The target is an N-acetyltransferase domain-containing protein.

Target sequence: MSTSIRQATPDDQSIIEAIIQEAFSIYIARMGRKPQPMLDDYTALIKDGVVYVIERDGEIKGTVMLVPKEGSMIVDNLAVAQSARGTGLGRKLLEFADESARLAGYHTLQLHTNETMVENIAIYTRMGYAETHRADNKGWKRVYMAKNLN

Starting binder: MAEEIARELEELEPRLTPEERRLARRIVAVLRAEAAGDEEEARRAGMSARQLAFKAMIAYERMSPEERLQGQLEFIRRAVEMARQGLIRLDD

The predicted pose of the binder on its target:
């Protein structure tokens, strides 16, 4: 069983979107609207080079977006296919985020999640993220978290 | 900026292991191909080298001039370590 992480290519778009739809659709009822990852333009994001996929045995089983910003690297749109959940791929994607940020000269990662996604908050806390603040942005009730890589 | 990174990586070659040197040469090839608009050559270098060249440019902008050569050395060594940890493949 082999795993590896690479940048997404245009050929990956449909499977990335399927994984995102599968992973985030359960939150529609909790939030009363589609989570932002389900609305993002993956053609543009893949072209920008910020989307990554994790393969297991040659099949794409997860995705993450890493966006360099002035003060930190932003981790967004983390998703693992339902068929591969509970097998450590989310942790590998977050480890990849750590090392990618270090490679690019960052000392901090940031992310946000919806306040109703309590399972995700617990996972990020276990990976060393701490809540920094919360905000309500036009009904998006977000929990912001950061991790220092020192 | 791309050519400055490329020259610094070439300057480091005597201090690199064979594995590090092979990676540095792939990154240099990408940096120069993309600066010339040669998409076929950039693609031929592989996706791992392309993502690393992108990250090298981001890191370079965050380095002071005094830190750049040492920073490029540390960059190459970290990238090889990521591959040893199985986080990326360097053979694509």
């Amino acid at each position: 069983m082999s795993t590896s992480i690479r940048q997404a290519t245009p050929d990956d778009q449909s499977i990335i979107e399927a994984i995102i739809q599968e992973a985030f659709s359960i939150y529609i009822a909790r939030m009363g609207r589609k989570p932002q990852p389900m609305l993002d333009d993956y053609t543009a994001l893949i072209k920008d080079g910020v989307v990554y996929v994790i393969e297991r045995d040659g099949e794409i089983k997860g995705t993450v977006m890493l966006v360099p910003k002035e003060g930190s690297m932003i981790v967004d749109n983390l998703a693992v296919a339902q068929s591969a959940r509970g097998t450590g791929l989310g942790r590998k994607l977050l480890e990849f985020a750590d090392e990618s940020a270090r490679l690019a000269g960052y000392h901090t990662l940031q992310l946000h999640t919806n306040e109703t996604m309590v399972e995700n908050i617990a996972i990020y806390t276990r990976m060393g993220y701490a809540e920094t603040h919360r905000a309500d942005n036009k009904g998006w009730k977000r929990v912001y978290m950061a991790k220092n890589l020192n | 900026m791309a050519e400055e990174i490329a020259r610094e990586l070439e300057e480091l070659e005597p201090r690199l292991t064979p594995e590090e040197r092979r990676l540095a040469r792939r990154i240099v090839a990408v940096l120069r191909a993309e600066a010339a608009g040669d998409e076929e050559e950039a693609r031929r270098a592989g996706m791992s080298a392309r993502q690393l060249a992108f990250k090298a440019m981001i890191a370079y902008e965050r380095m002071s001039p005094e830190e750049r050569l040492q920073g490029q050395l540390e960059f190459i060594r970290r990238a090889v370590e990521m591959a040893r940890q199985g986080l990326i493949r360097l053979d694509d």

All structures and binding outcomes here are computed predictions, not measurements.

The first candidate changes binder Val80 to Ile, and predicted affinity falls relative to the starting baseline. Val80, in helix 5, makes no lasting contact with the target, and the Ile variant cannot be placed reliably. The contacts do not explain the loss, and Val80 stays.

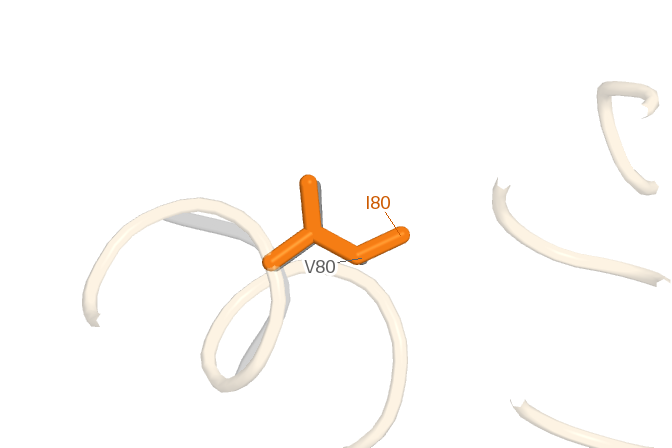
Val80 to Ile, with the old side chain gray and the new one orange; target residues, blue in close-ups, are too distant to appear here. Only one of the repeated predictions is pictured each time, with dashes for its possible hydrogen bonds; the text follows the consensus of the predictions, so the two can differ.

Binder Ile58 to Val and Phe75 to Tyr come together, and the expected effect on affinity is detrimental. In the baseline, Ile58 in helix 4 rests against target Pro68 and Ala104, while Phe75 in helix 5 meets target Leu103. The candidate has no dependable binding geometry. Either a shorter side chain or an added hydroxyl could disturb this nonpolar packing, and neither substitution is kept.

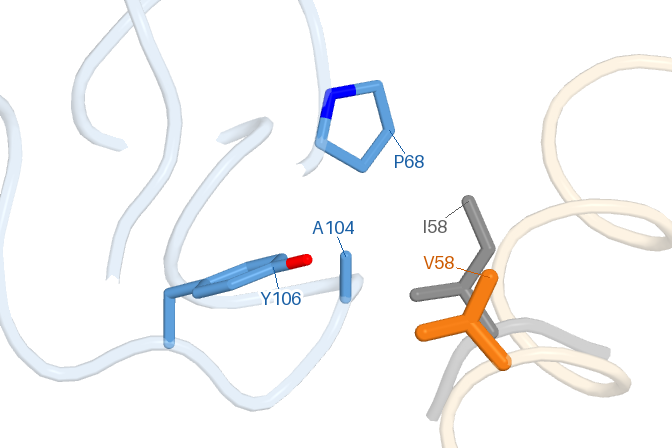
Ile58 to Val, overlaid on the baseline pose beside target Pro68, Ala104 and Tyr106.

With Leu87 to Ala on the binder, computed affinity decreases. This loop leucine lies against target Glu95, Phe96 and Glu99 and forms a backbone hydrogen bond with target Ile5. The variant's placement is uncertain, perhaps because a methyl group is too small to seat the loop. Leu87 stays.

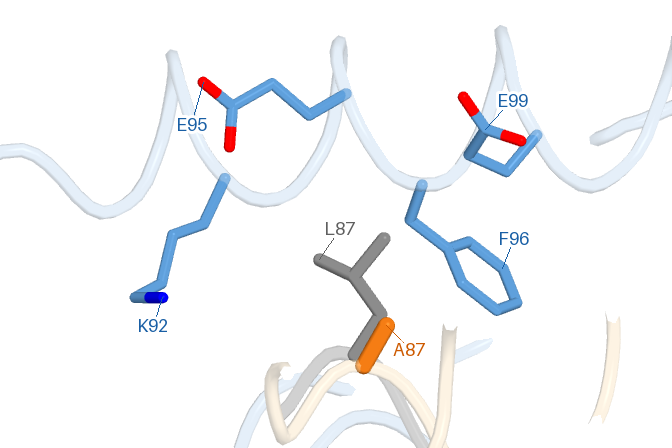
Leu87 to Ala, superposed on the baseline pose near target Lys92, Glu95, Phe96 and Glu99.

For binder Lys55 to Tyr, predicted binding is much higher. The helix 4 lysine hydrogen-bonds to target Tyr52 and touches target Ser100 and Leu103. Tyrosine keeps that bond and settles against target Met73, Ser100 and Ala104, so its ring probably fills this largely nonpolar site better than a flexible, charged chain. Elsewhere, binder Phe54 gains contact with target Pro68, and binder Arg62 loses its hydrogen bond to the backbone of target Glu70. This candidate becomes the baseline.

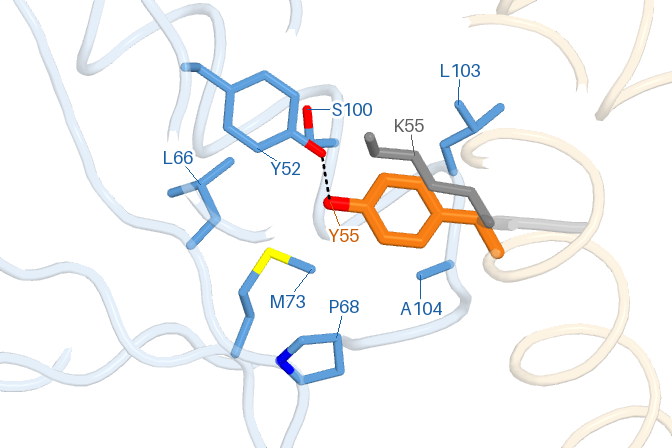
Lys55 to Tyr among target Tyr52, Met73, Ser100, Leu103 and Ala104.

For the candidate combining binder Phe75 to Tyr and Ile88 to Gln, modelled affinity falls sharply. Phe75 contacts target Leu103 in the baseline, and loop residue Ile88 contacts target Phe96. No reliable pose emerges for the variant. Both substitutions add polarity at hydrophobic contacts, a plausible cost, though their shares cannot be separated. Both are dropped.

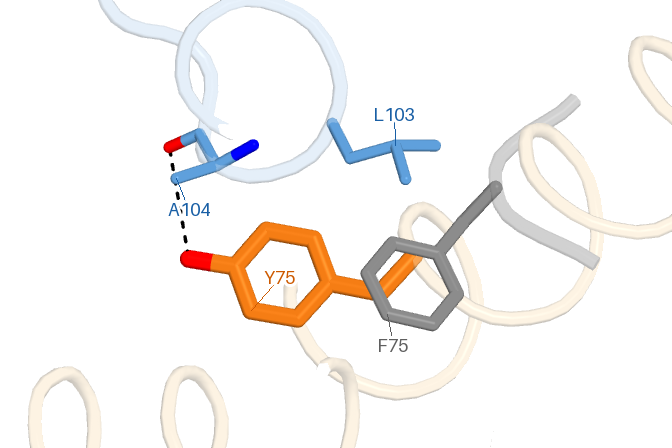
Phe75 to Tyr beside target Leu103 and Ala104.

The predicted effect of binder Ile58 to Asp is strongly detrimental. Isoleucine fits against target Pro68, Ala104 and Tyr106, whereas aspartate offers only a hydrogen bond to that tyrosine. The bond probably cannot repay the lost packing and the cost of stripping water from a carboxylate. Ile58 is retained.

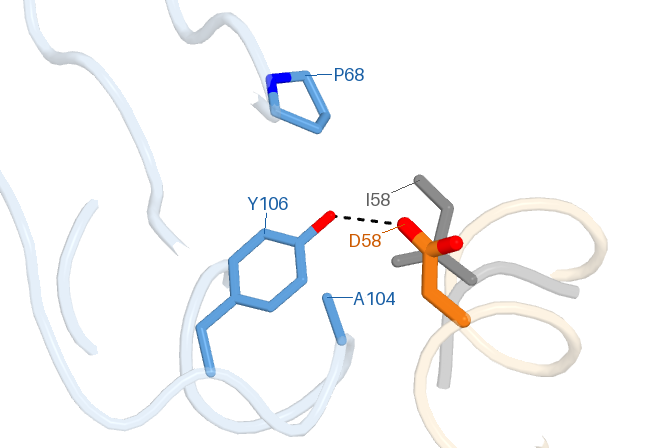
Ile58 to Asp with target Pro68, Ala104 and Tyr106.

With Ile58 to Arg and Leu87 to Asn on the binder, expected affinity decreases greatly. Baseline Ile58 covers target Pro68, Ala104 and Tyr106, and Leu87 now leans on target Glu99. The candidate cannot be positioned with confidence. A charge at 58 may again suit the patch poorly, but the polar loop substitution could also be responsible. The baseline is unchanged.

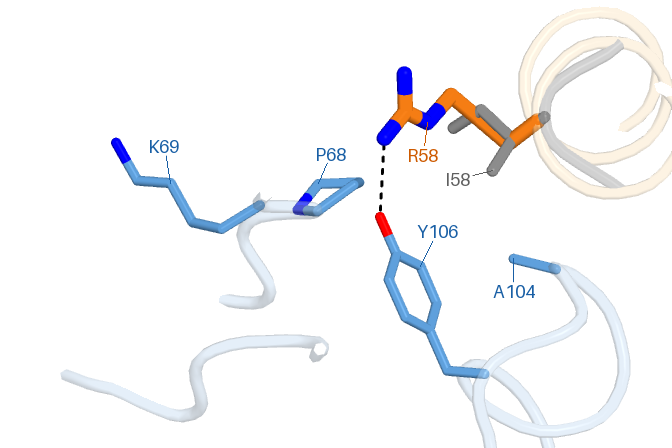
Ile58 to Arg near target Pro68, Lys69, Ala104 and Tyr106.

For binder Tyr55 to Phe, computed binding is about steady. Tyrosine hydrogen-bonds to target Tyr52 and contacts target Met73, Ser100 and Ala104. Phenylalanine loses the bond and sits against target Ser100 and Leu103, while binder Met47 picks up target Thr9. This suggests that the ring, more than the hydroxyl, accounts for the advantage over lysine. Tyr55 remains in the baseline.

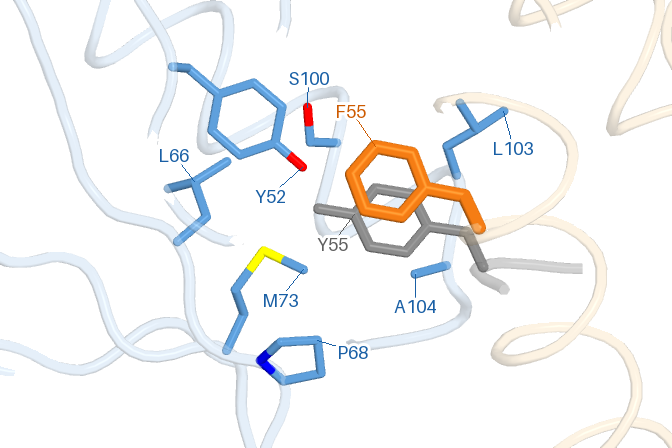
Tyr55 to Phe among target Tyr52, Met73, Ser100, Leu103 and Ala104.

For the binder Arg62 to Gly variant, predicted affinity falls steeply. Arg62, in helix 4, lies along target Gly105 and Tyr106 and hydrogen-bonds to the Gly105 backbone. The variant yields no trustworthy pose. Glycine removes the side chain and tends to destabilize helices, and either effect could matter. It is not carried forward.

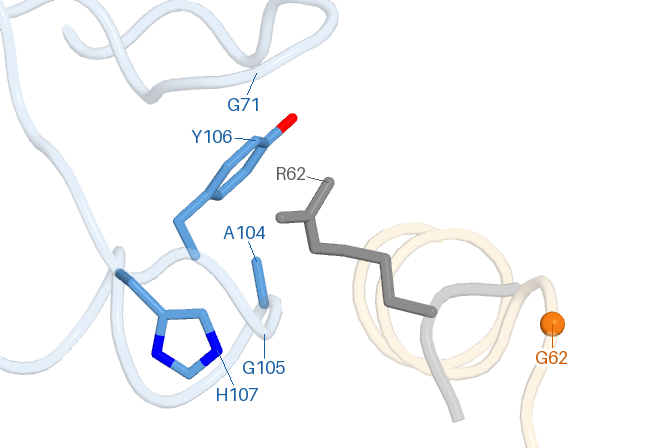
Arg62 to Gly, overlaid on the baseline pose near target Ala104, Gly105 and Tyr106.

The modelled effect of binder Arg62 to Lys on affinity is beneficial. Lysine preserves the packing against target Gly105 and Tyr106 without arginine's hydrogen bond to the backbone. Taken with the glycine result, this suggests that a long side chain matters here and the bond is dispensable, although the contacts do not show why lysine does better. Lys62 joins the baseline.

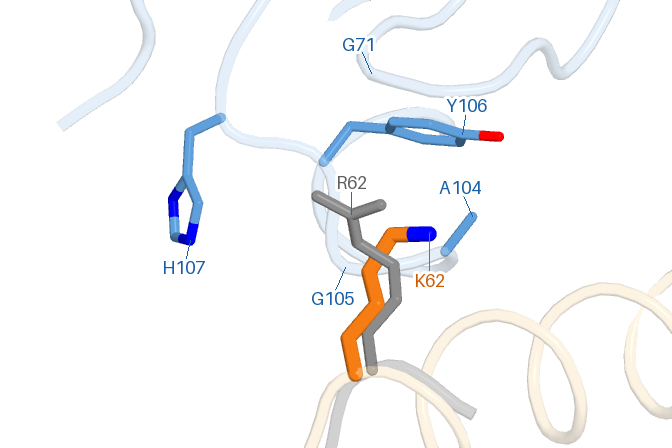
Arg62 to Lys near target Gly71, Ala104, Gly105, Tyr106 and His107.

With Gln51 to Met on the binder, predicted affinity increases. The helix 4 glutamine hydrogen-bonds to target Gln7 and Tyr52 and rests on the former. Methionine gives up those bonds, packs against both residues and reaches target Phe96. Binder Leu87 also regains its backbone hydrogen bond with target Ile5. A flexible, nonpolar chain seems to suit these aromatic neighbors better than an amide does. Met51 is carried forward.

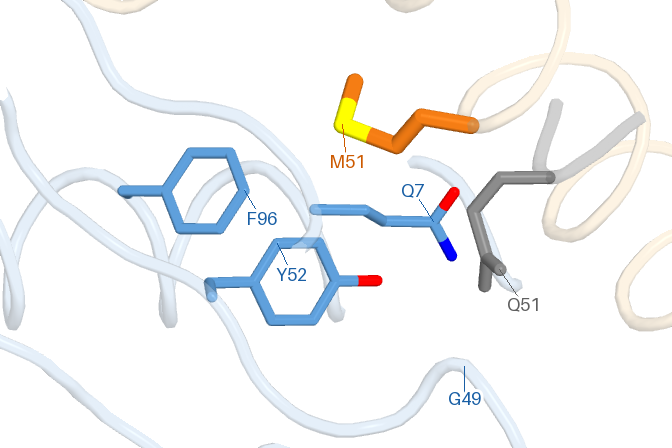
Gln51 to Met with target Gln7, Gly49, Tyr52 and Phe96.

For binder Ile88 to Phe, expected binding is essentially unchanged. Isoleucine sits against target Phe96, whereas phenylalanine only grazes target Ile5. Neighboring binder Leu87 takes up contact with target Phe96, which may offset the loss. The baseline keeps Ile88.

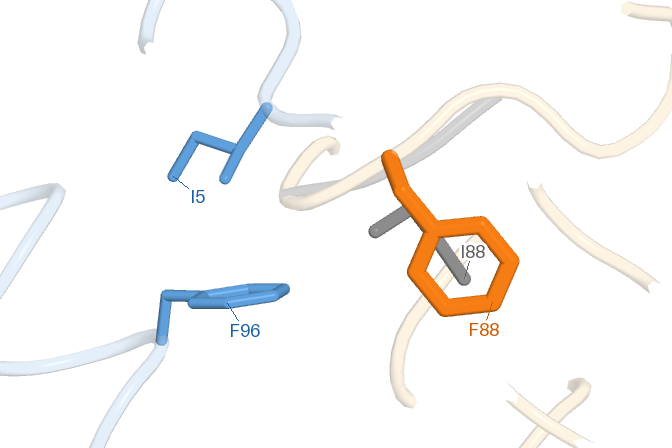
Ile88 to Phe beside target Ile5 and Phe96.

For the binder Met51 to Ser variant, computed affinity falls far below the baseline. Methionine spans target Gln7, Tyr52 and Phe96, but serine reaches only Tyr52. With the glutamine comparison, this points to a need for both length and nonpolar surface. Met51 stays.

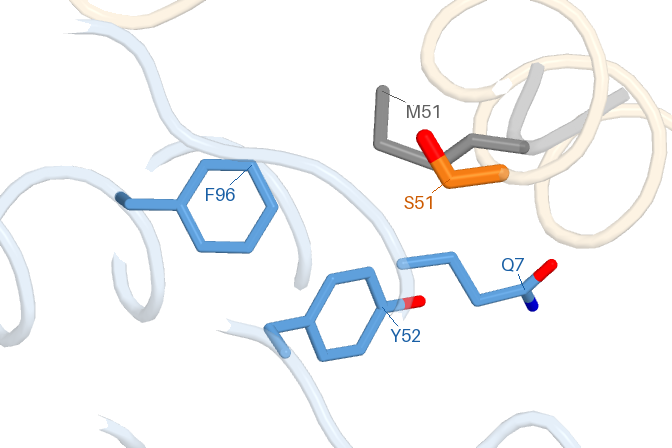
Met51 to Ser with target Gln7, Tyr52 and Phe96.

The expected effect of binder Met82 to Arg is severely detrimental. From helix 5, methionine nestles among target Phe96, Glu99 and Leu103. Arginine still touches Glu99 and forms a salt bridge with it, but loses the hydrophobic partners. The backbone bond between binder Leu87 and target Ile5 also disappears. The new charge pair appears to be a poor trade for these contacts, and Met82 is retained.

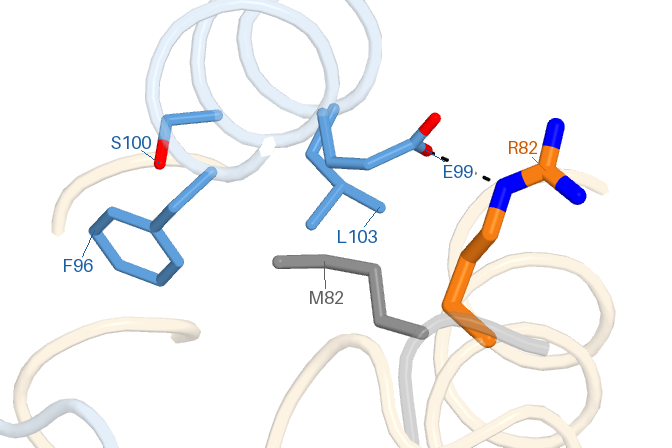
Met82 to Arg among target Phe96, Glu99, Ser100 and Leu103.

With Ala29 to Arg and Phe75 to Met on the binder, predicted affinity increases. Position 29, in helix 2, has no persistent target contact before or after. Met75 touches target Leu103 as phenylalanine does. Binder Leu52 now reaches that leucine too, while binder Leu87 loses contact with target Glu99. A flexible methionine may let the helices settle more closely around target Leu103, but neither substitution is tested alone, so the gain belongs to the pair. Both are kept.

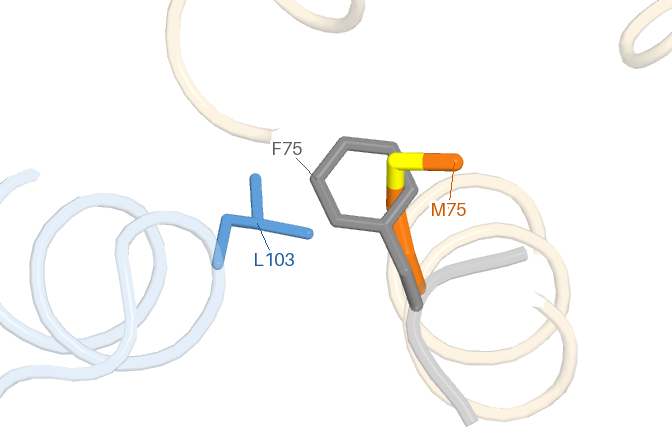
Phe75 to Met beside target Leu103.

The best design overall carries Ala29 to Arg, Gln51 to Met, Lys55 to Tyr, Arg62 to Lys and Phe75 to Met. Its interface is modelled with confidence, and its predicted binding is far stronger than that of the starting binder.

Final binder: MAEEIARELEELEPRLTPEERRLARRIVRVLRAEAAGDEEEARRAGMSARMLAFYAMIAYEKMSPEERLQGQLEMIRRAVEMARQGLIRLDD

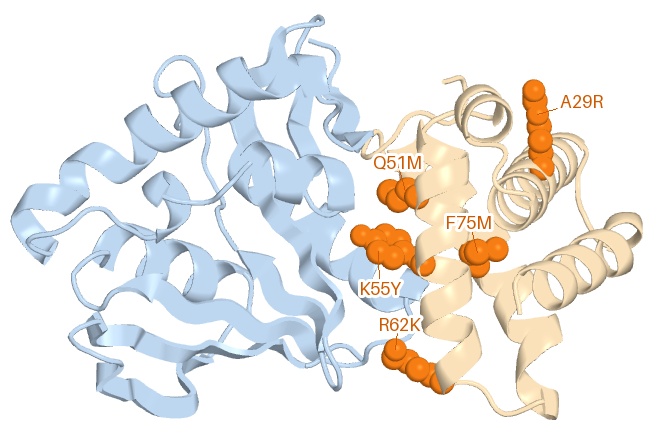
The whole final complex, with the target pale blue, the binder pale orange and side chains that differ from the start as orange spheres.

Against this target, the predictions favor a mostly nonpolar face built from binder helices 4 and 5. On helix 4, that means a long, nonpolar chain such as Met at 51, reaching target Gln7, Tyr52 and Phe96, and an aromatic ring at 55 near target Ser100 and Leu103, where Tyr and Phe do about equally well. Ile is favored at 58, over target Pro68, Ala104 and Tyr106. Position 62 appears to need a long side chain along target Gly105 and Tyr106, with Lys preferred to Arg.

On helix 5, the predictions favor Met82 against target Phe96 and Leu103 and a nonpolar residue at 75, though Met there is supported only together with binder Arg29. Binder Arg78 forms a salt bridge with target Glu99, but its contribution is untested. In the binder's loop, Leu87 is preferred to Ala, and position 88 accepts either Ile or Phe.

The predictions argue against cutting binder positions 51, 62 or 87 down to very small residues, and against trading hydrophobic packing for a charged group, as with Asp58 or Arg82, even when a new hydrogen bond or salt bridge forms. Ile at 80 is also disfavored, so a conservative substitution at a position with no lasting target contact can still carry a predicted cost.